Mutational analysis of a minibinder against a VapC family toxin

The target was a VapC family toxin from a type II toxin-antitoxin system of Actinomycetota.

Target sequence: MRLLVDTQVLIWEVLDPARLSPAASAAIDREIEDQEPLGVSAFSLVEIAYAVEKASNPMTSLDRDRILLLLRDAEAPFEVLPVDMAVAAQVGRVPRSANADPGDRIIVATVEVHGLGLISADRKIPGMTKQEVIW

Starting binder, 83 residues: SDEEEEAAEAIKKRYEEVVKEIRERLGDPDEADKVVDQIGKYYRRIMKKVARLAKNGEGSKESLEKLVDSFNEFSEQFLDLIQ

Computed backbone of the complex, before any changes:
């Protein structure tokens, strides 16, 4: 495992991959070709559950269930990583930006603990970590 | 080998049936195209695994049947989520 995808990249990869940047798409394709699983934080599943519950969010329960189907499949290229004690302890060492989502700090803490690069379109993330950020 | 060809043909036939079923169930062509693209990505991934097993000499009947079964099981569950 070399890369983790954030929640938005996971959603786009599964539901609408045309929204991925060329660099993000190429990075995902390279990991799959190399038989390296793409990391997904368990917190991304929590964020998807909240997104389905929001009246203003277009994501449906069927969209969520298609993502979950793929994440549970043995042949799929994803591996779900827990928000364990090591990750939770690392969150406090991740810088807060003025507009940082708590989820952003959890995702950054996860890539730092596991020594991963991150695929993320969020412009705030590169300033929060020394890990490689691809977009 | 004959086993590799049988597995590839079985997966391709099921994929074509799934695509046809998606287009029959979804009246909006744009929605149907997005859903077809999703299963198409999974299909291509499985077909690459079939080809890789063949190339590495790991294409036993059992390993190829597992990929066929995985595709069939995923496809059934995927179709259930459209309706």

The target site combined helical residues, including E13, I32, E33, R66, L69 and L70, with the loop residues Q35, D73, E75, A76 and P77. The binder faced this mixed charged and nonpolar surface with helices 2 and 3. All structures and binding effects described here were computed rather than measured. Each variant was made from, and compared with, the best binder so far, called the parent.

(1) Q to R at position 38 was paired with F to M at 78. Q38 had hydrogen-bonded to target L15 and R66, while F78 lay against target R66 and L69. The change seemed to hurt predicted binding severely, and no reliable pose emerged. Repulsion between the new arginine and target R66 may have contributed.

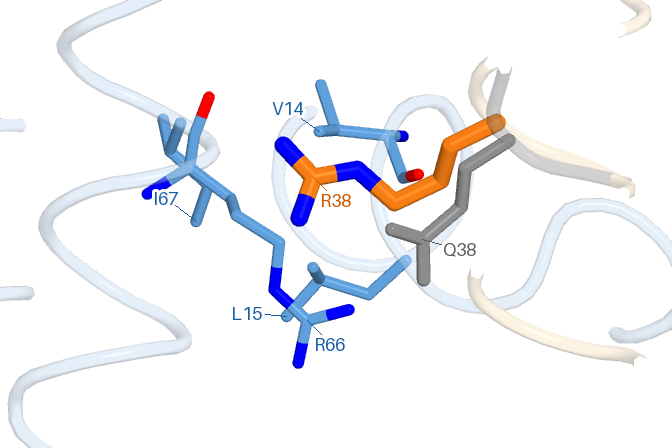
Q to R at 38, overlaid on the parent's pose, with the old side chain gray, the new one orange and target V14, L15, R66 and I67 blue. Only one of the repeated predictions is pictured each time, with dashes for its possible hydrogen bonds; a bond that most other predictions lack is treated as absent in the text.

(2) The mutations were E to R at position 5, V to I at 35 and R to Y at 45. E5 had no stable contact, V35 grazed target R66, and R45 rested on target P77. Predicted affinity improved, and this variant became the parent. Y45 reached target I32 as well as P77, suggesting that a ring suited this nonpolar patch, although its effect was not isolated.

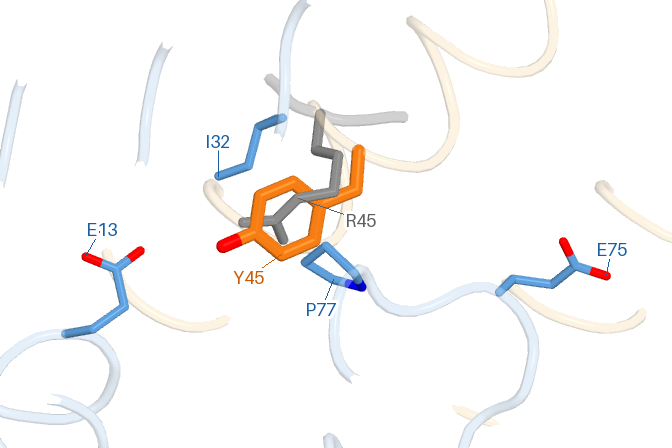
R to Y at 45, with target E13, I32, E75 and P77.

(3) V to T at position 18 and G to T at 40, both without stable contacts, accompanied F to L at 78, which had touched target R66 and L69. The set outperformed the parent in prediction and was carried forward. L78 retained only target L69, while binder K34, I35 and Q38 gained contacts with target R66. The smaller residue possibly let that arginine settle against helix 2.

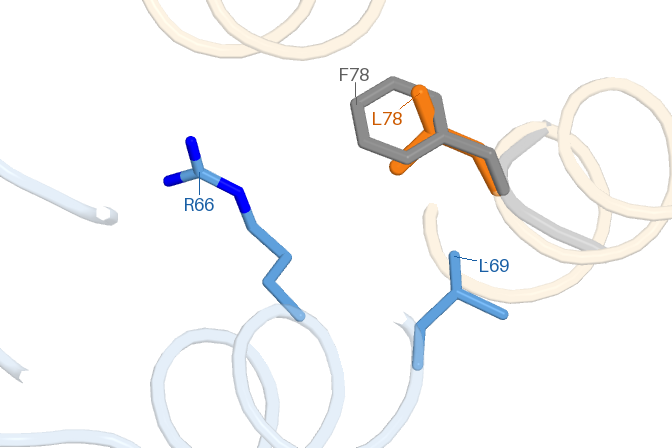
F to L at 78, with target R66 and L69.

(4) Y to W at position 45 came with F to A at 74. Y45 had covered target I32, A76 and P77, and F74 target L69 and L70. Our model suggested that the pair greatly hindered recognition, leaving no dependable pose. Tryptophan may have been too bulky, or alanine too small to cover the leucines.

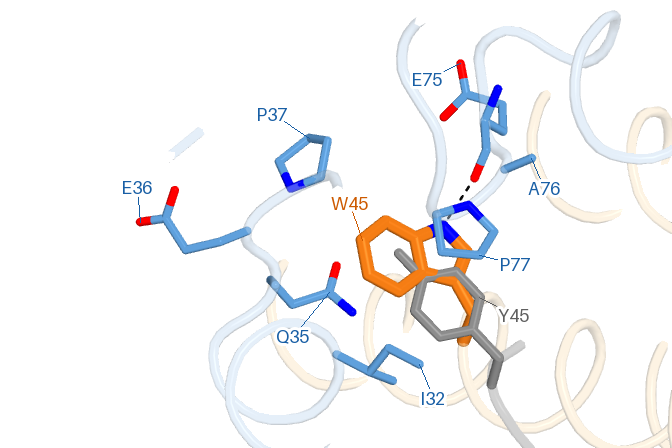
Y to W at 45, with target I32, Q35, A76 and P77.

(5) Y to R at position 42 was combined with L to W at 81. Y42 had hydrogen-bonded to target D73 and touched target A76, while L81 met target D65 and R66. The change appeared very damaging to predicted binding. The binder could not be placed reliably, perhaps through loss of the tyrosine's fit or crowding at 81.

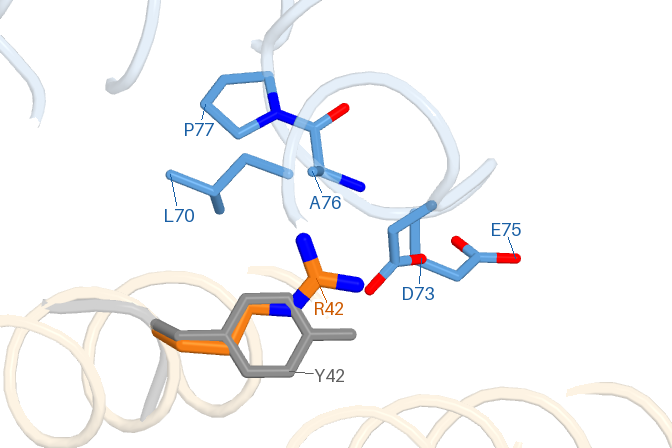
Y to R at 42, overlaid on the parent's pose, with target L70, D73 and A76.

(6) This variant carried K to F at position 41, Y to G at 45 and K to E at 49. The lysines had formed salt bridges with target E13 and E75 respectively, and Y45 covered the target's I32 patch. Predicted affinity was severely compromised, with no credible pose. Removing both bridges and the ring probably stripped helix 2 of much of its hold.

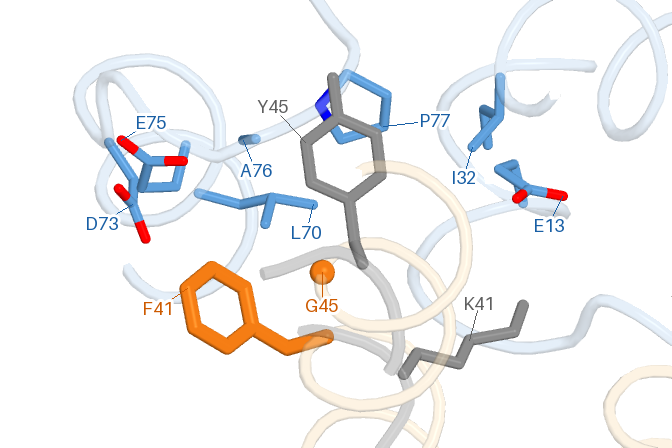
K to F at 41 and Y to G at 45, with target E13, I32, A76 and P77.

(7) Q to N at position 38, Y to F at 45 and L to Q at 78 altered residues touching the target at R66, the I32 patch and L69 respectively. The set fell far below the parent in prediction and gave no trustworthy pose. A shorter amide, a missing hydroxyl or a polar group against leucine could each have been responsible.

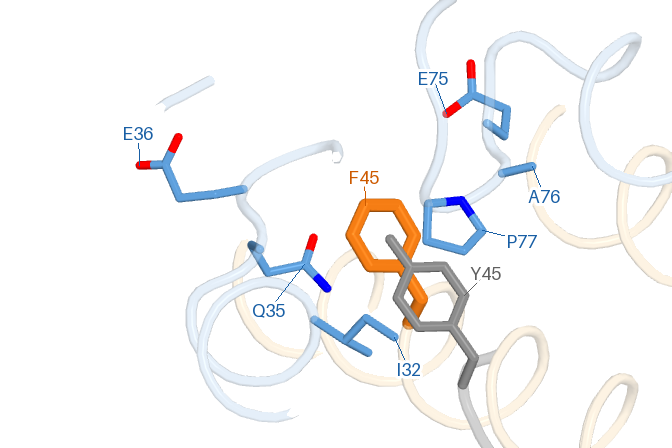
Y to F at 45, with target I32, Q35, E75 and P77.

(8) L to R at position 78 and L to K at 81 replaced leucines lying against target D65, R66 and L69. Modelling suggested greatly hindered recognition, and the pose was unresolved. The new positive charges probably packed poorly there and repelled target R66.

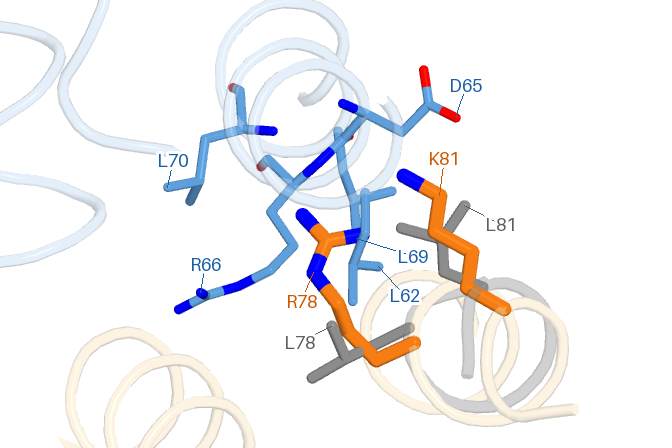
L to R at 78 and L to K at 81, overlaid on the parent's pose, with target D65, R66 and L69.

(9) The mutations were K to E at position 41, R to T at 52 and L to E at 67. The old residues had contacted target E13, Q35 and E75 respectively. The change seemed to hurt predicted binding badly, and no reliable complex was obtained. Both new glutamates would have faced acidic partners, making repulsion plausible.

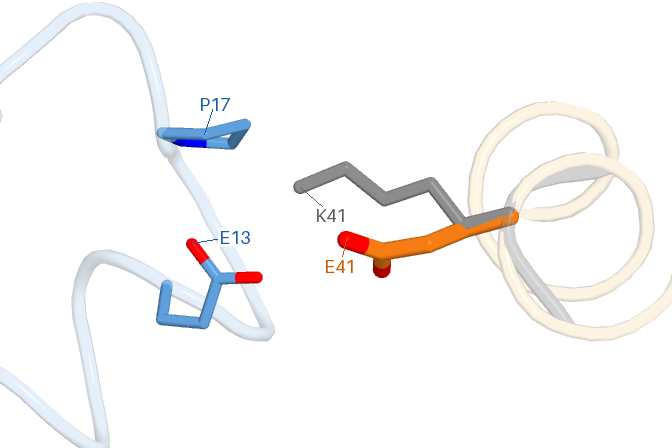
K to E at 41, overlaid on the parent's pose, with target E13 and P17.

(10) K to L at position 48 accompanied S to A at 70. K48 had formed a salt bridge with target E33, and S70 touched target E75. Predicted affinity improved, and the variant became the parent. L48 lay against target E33 and Q35, while A70 kept its contact. Target E75 gained a salt bridge with binder K66 but lost its backbone hydrogen bond with binder K49. Nonpolar packing and the new bridge may have outweighed the losses.

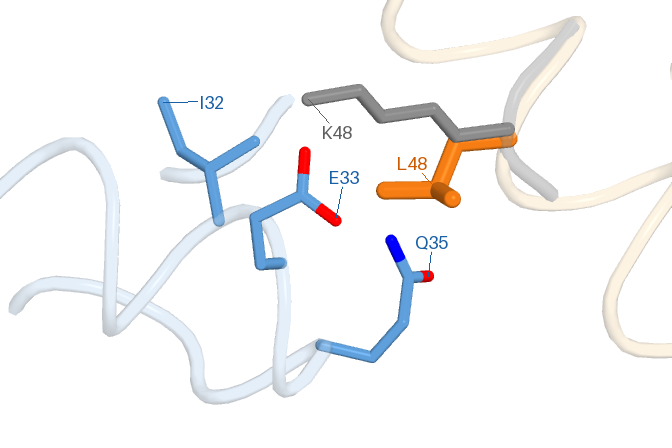
K to L at 48, with target I32, E33 and Q35.

(11) K to R at position 34 was paired with K to Q at 49. The K34 backbone had hydrogen-bonded to target R66, and K49 formed a salt bridge with target E75. The pair greatly underperformed the parent in prediction. R34 only brushed target L15, and Q49 target Q35. Binder K66 also lost its bridge, so uncompensated charge on target E75 was a likely cause.

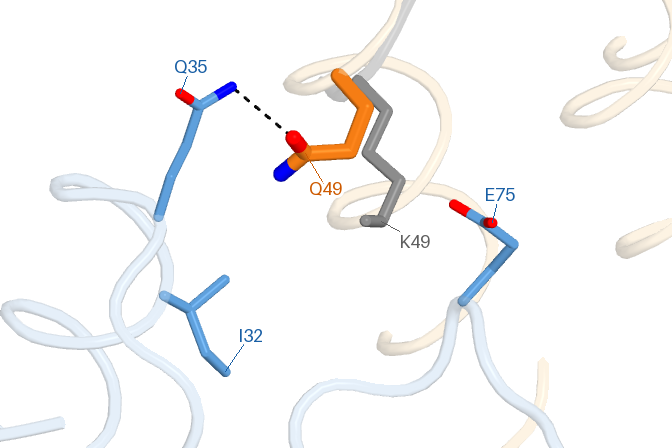
K to Q at 49, with target I32, Q35 and E75.

(12) D to R at position 2 and K to E at 61 reversed two charges that had no stable target contact. Our model suggested essentially unaffected recognition, and the parent was retained. Neither new residue engaged the target, which probably explained the tolerance.

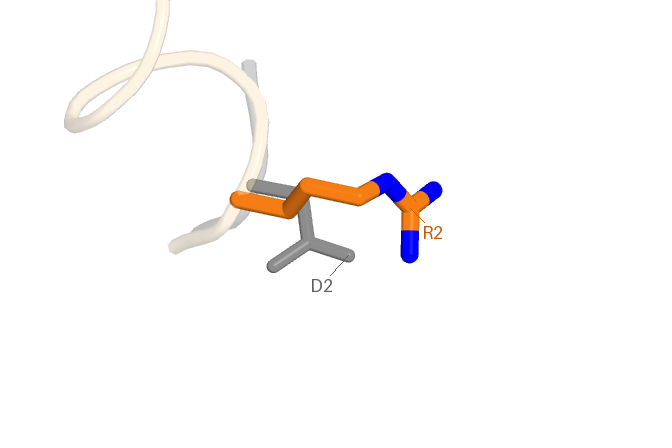
D to R at 2, with no target residue near enough to draw.

(13) R to S at position 52 came with L to Y at 78. R52 had hydrogen-bonded to the target's E33 backbone and touched its Q35, while L78 met target L69. The change appeared to harm predicted binding greatly. S52 merely grazed target Q35, Y78 kept its contact, and binder K34 lost its bond to target R66. Serine may have lacked reach, or tyrosine may have disturbed target R66.

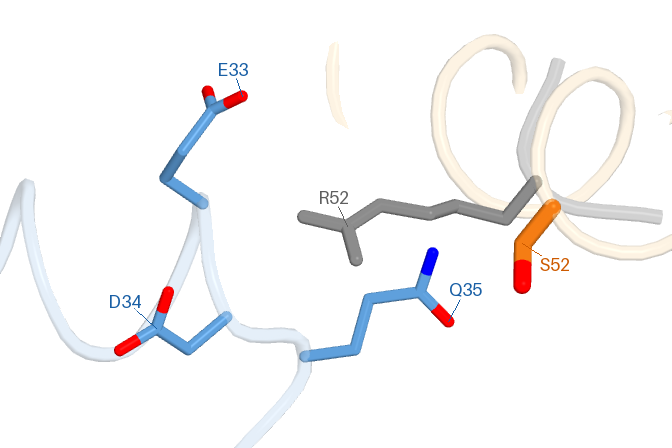
R to S at 52, with target E33, D34 and Q35.

(14) This variant combined Y to H at position 42, A to K at 70 and L to I at 78. Y42 had engaged target D73 and A76, A70 target E75, and L78 target L69. Predicted affinity was severely compromised. K70 and I78 kept those partners, but H42 retained only target A76. The lost hydrogen bond to target D73 was a plausible, though unisolated, cause.

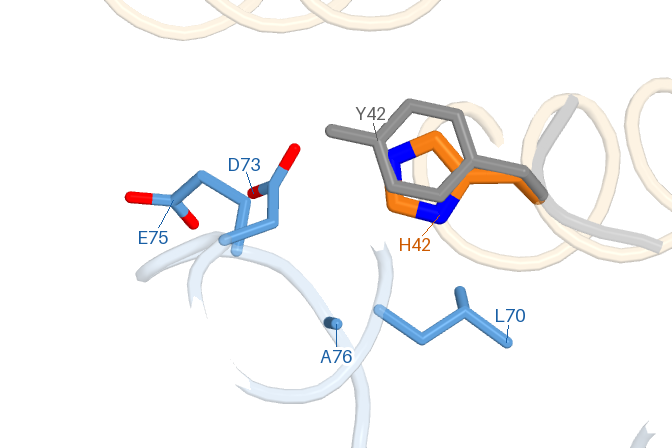
Y to H at 42, with target L70, D73, E75 and A76.

(15) The mutations were E to A at position 9, R to K at 52 and Q to G at 77. E9 had no stable contact, R52 met target E33 and Q35, and Q77 touched target L69. The set roughly matched the parent in prediction and was not adopted. K52 preserved the arginine's contacts and added a salt bridge with target E33, perhaps offsetting the packing largely lost at 77.

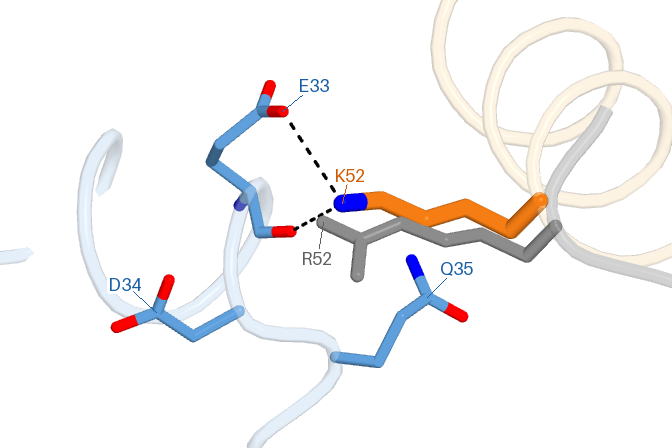
R to K at 52, with target E33, D34 and Q35.

(16) Q to W at position 38 accompanied Q to V at 77. Q38 had hydrogen-bonded to the backbone and side chain of target R66, and Q77 touched target L69. Modelling suggested strongly hindered recognition. V77 kept its contact, while W38 lay against target V14, R66 and L69 without hydrogen bonds. Binder K34 and L78 lost their contacts, suggesting that the large ring disrupted its neighbours.

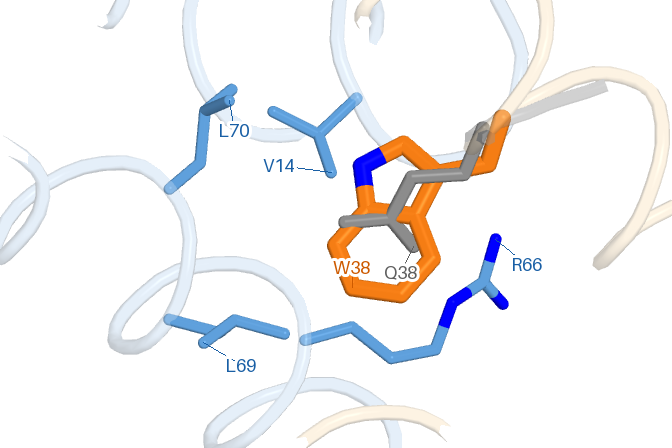
Q to W at 38, with target V14, R66, L69 and L70.

(17) L to K at position 67, F to K at 74 and L to I at 81 all altered helix 3. L67 had touched target E75, F74 target L69 and L70, and L81 target D65 and R66. The change seemed to hurt predicted binding severely, leaving no convincing pose. Placing a charge against the target's leucines was probably costly.

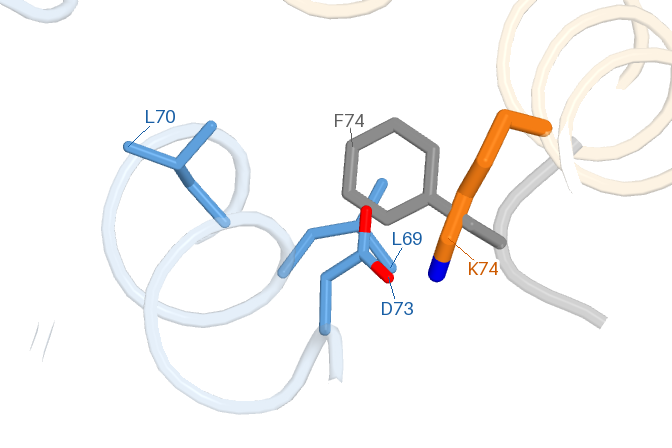
F to K at 74, with target L69, L70 and D73.

(18) The mutations were L to I at position 48, L to H at 67 and F to N at 74. L48 had touched target E33 and Q35, L67 target E75, and F74 target L69 and L70. Predicted affinity was plainly compromised. H67 hydrogen-bonded to target E75 and binder R44 gained a salt bridge with target D29, but I48 lost target E33 and N74 lost target L70. The polar gains apparently did not repay the lost packing.

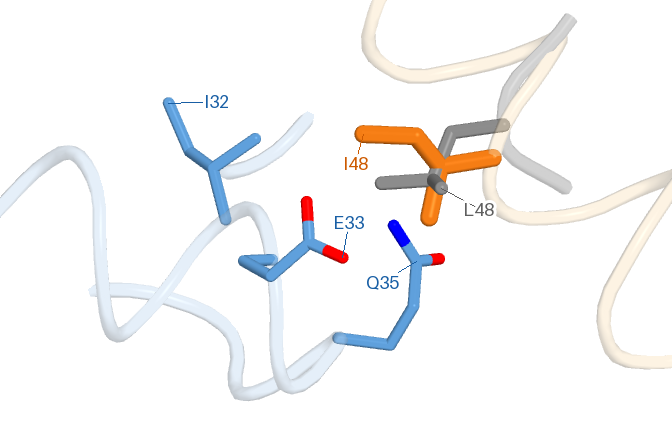
L to I at 48, with target I32, E33 and Q35.

The best design was variant 10, which had a confidently modelled interface and was predicted to bind far better than the start. It carried R5, I35 and Y45 from variant 2, T18, T40 and L78 from variant 3, and its own L48 and A70.

Final sequence: SDEEREAAEAIKKRYEETVKEIRERLGDPDEADKIVDQITKYYRYIMLKVARLAKNGEGSKESLEKLVDAFNEFSEQLLDLIQ

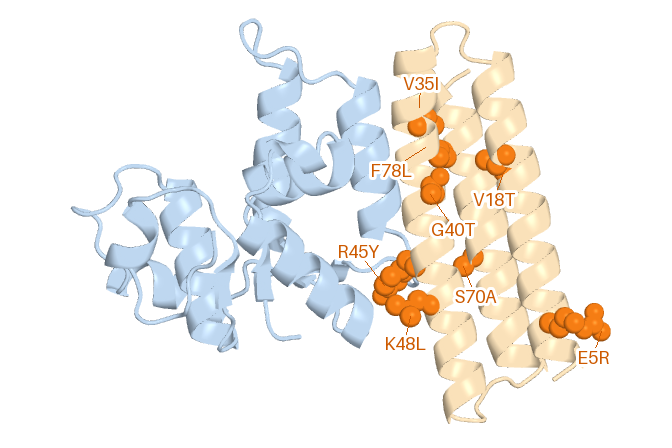
The final complex, with the target pale blue, the binder pale orange and side chains differing from the start as orange spheres.

Because mutations always came in groups, preferences at single positions remained inferences. On helix 2, the predictions favored glutamine at 38 and tyrosine at 42 for hydrogen bonds to target R66 and D73, tyrosine at 45 over target I32 and P77, and leucine at 48 against target E33 and Q35. They also favored long, positive side chains at 41, 49 and 52, facing target E13, E75 and E33, with either arginine or lysine serving at 52.

On helix 3, they favored nonpolar packing: leucine at 67 and alanine at 70 beside target E75, phenylalanine at 74 over target L69 and L70, and leucines at 78 and 81 along the same target helix. Binder positions 2, 9, 61 and 77 appeared tolerant. The predictions disfavored acidic residues opposite the target's glutamates, positive charges near its R66, polar groups against its leucines, and tryptophan at binder positions 38, 45 or 81.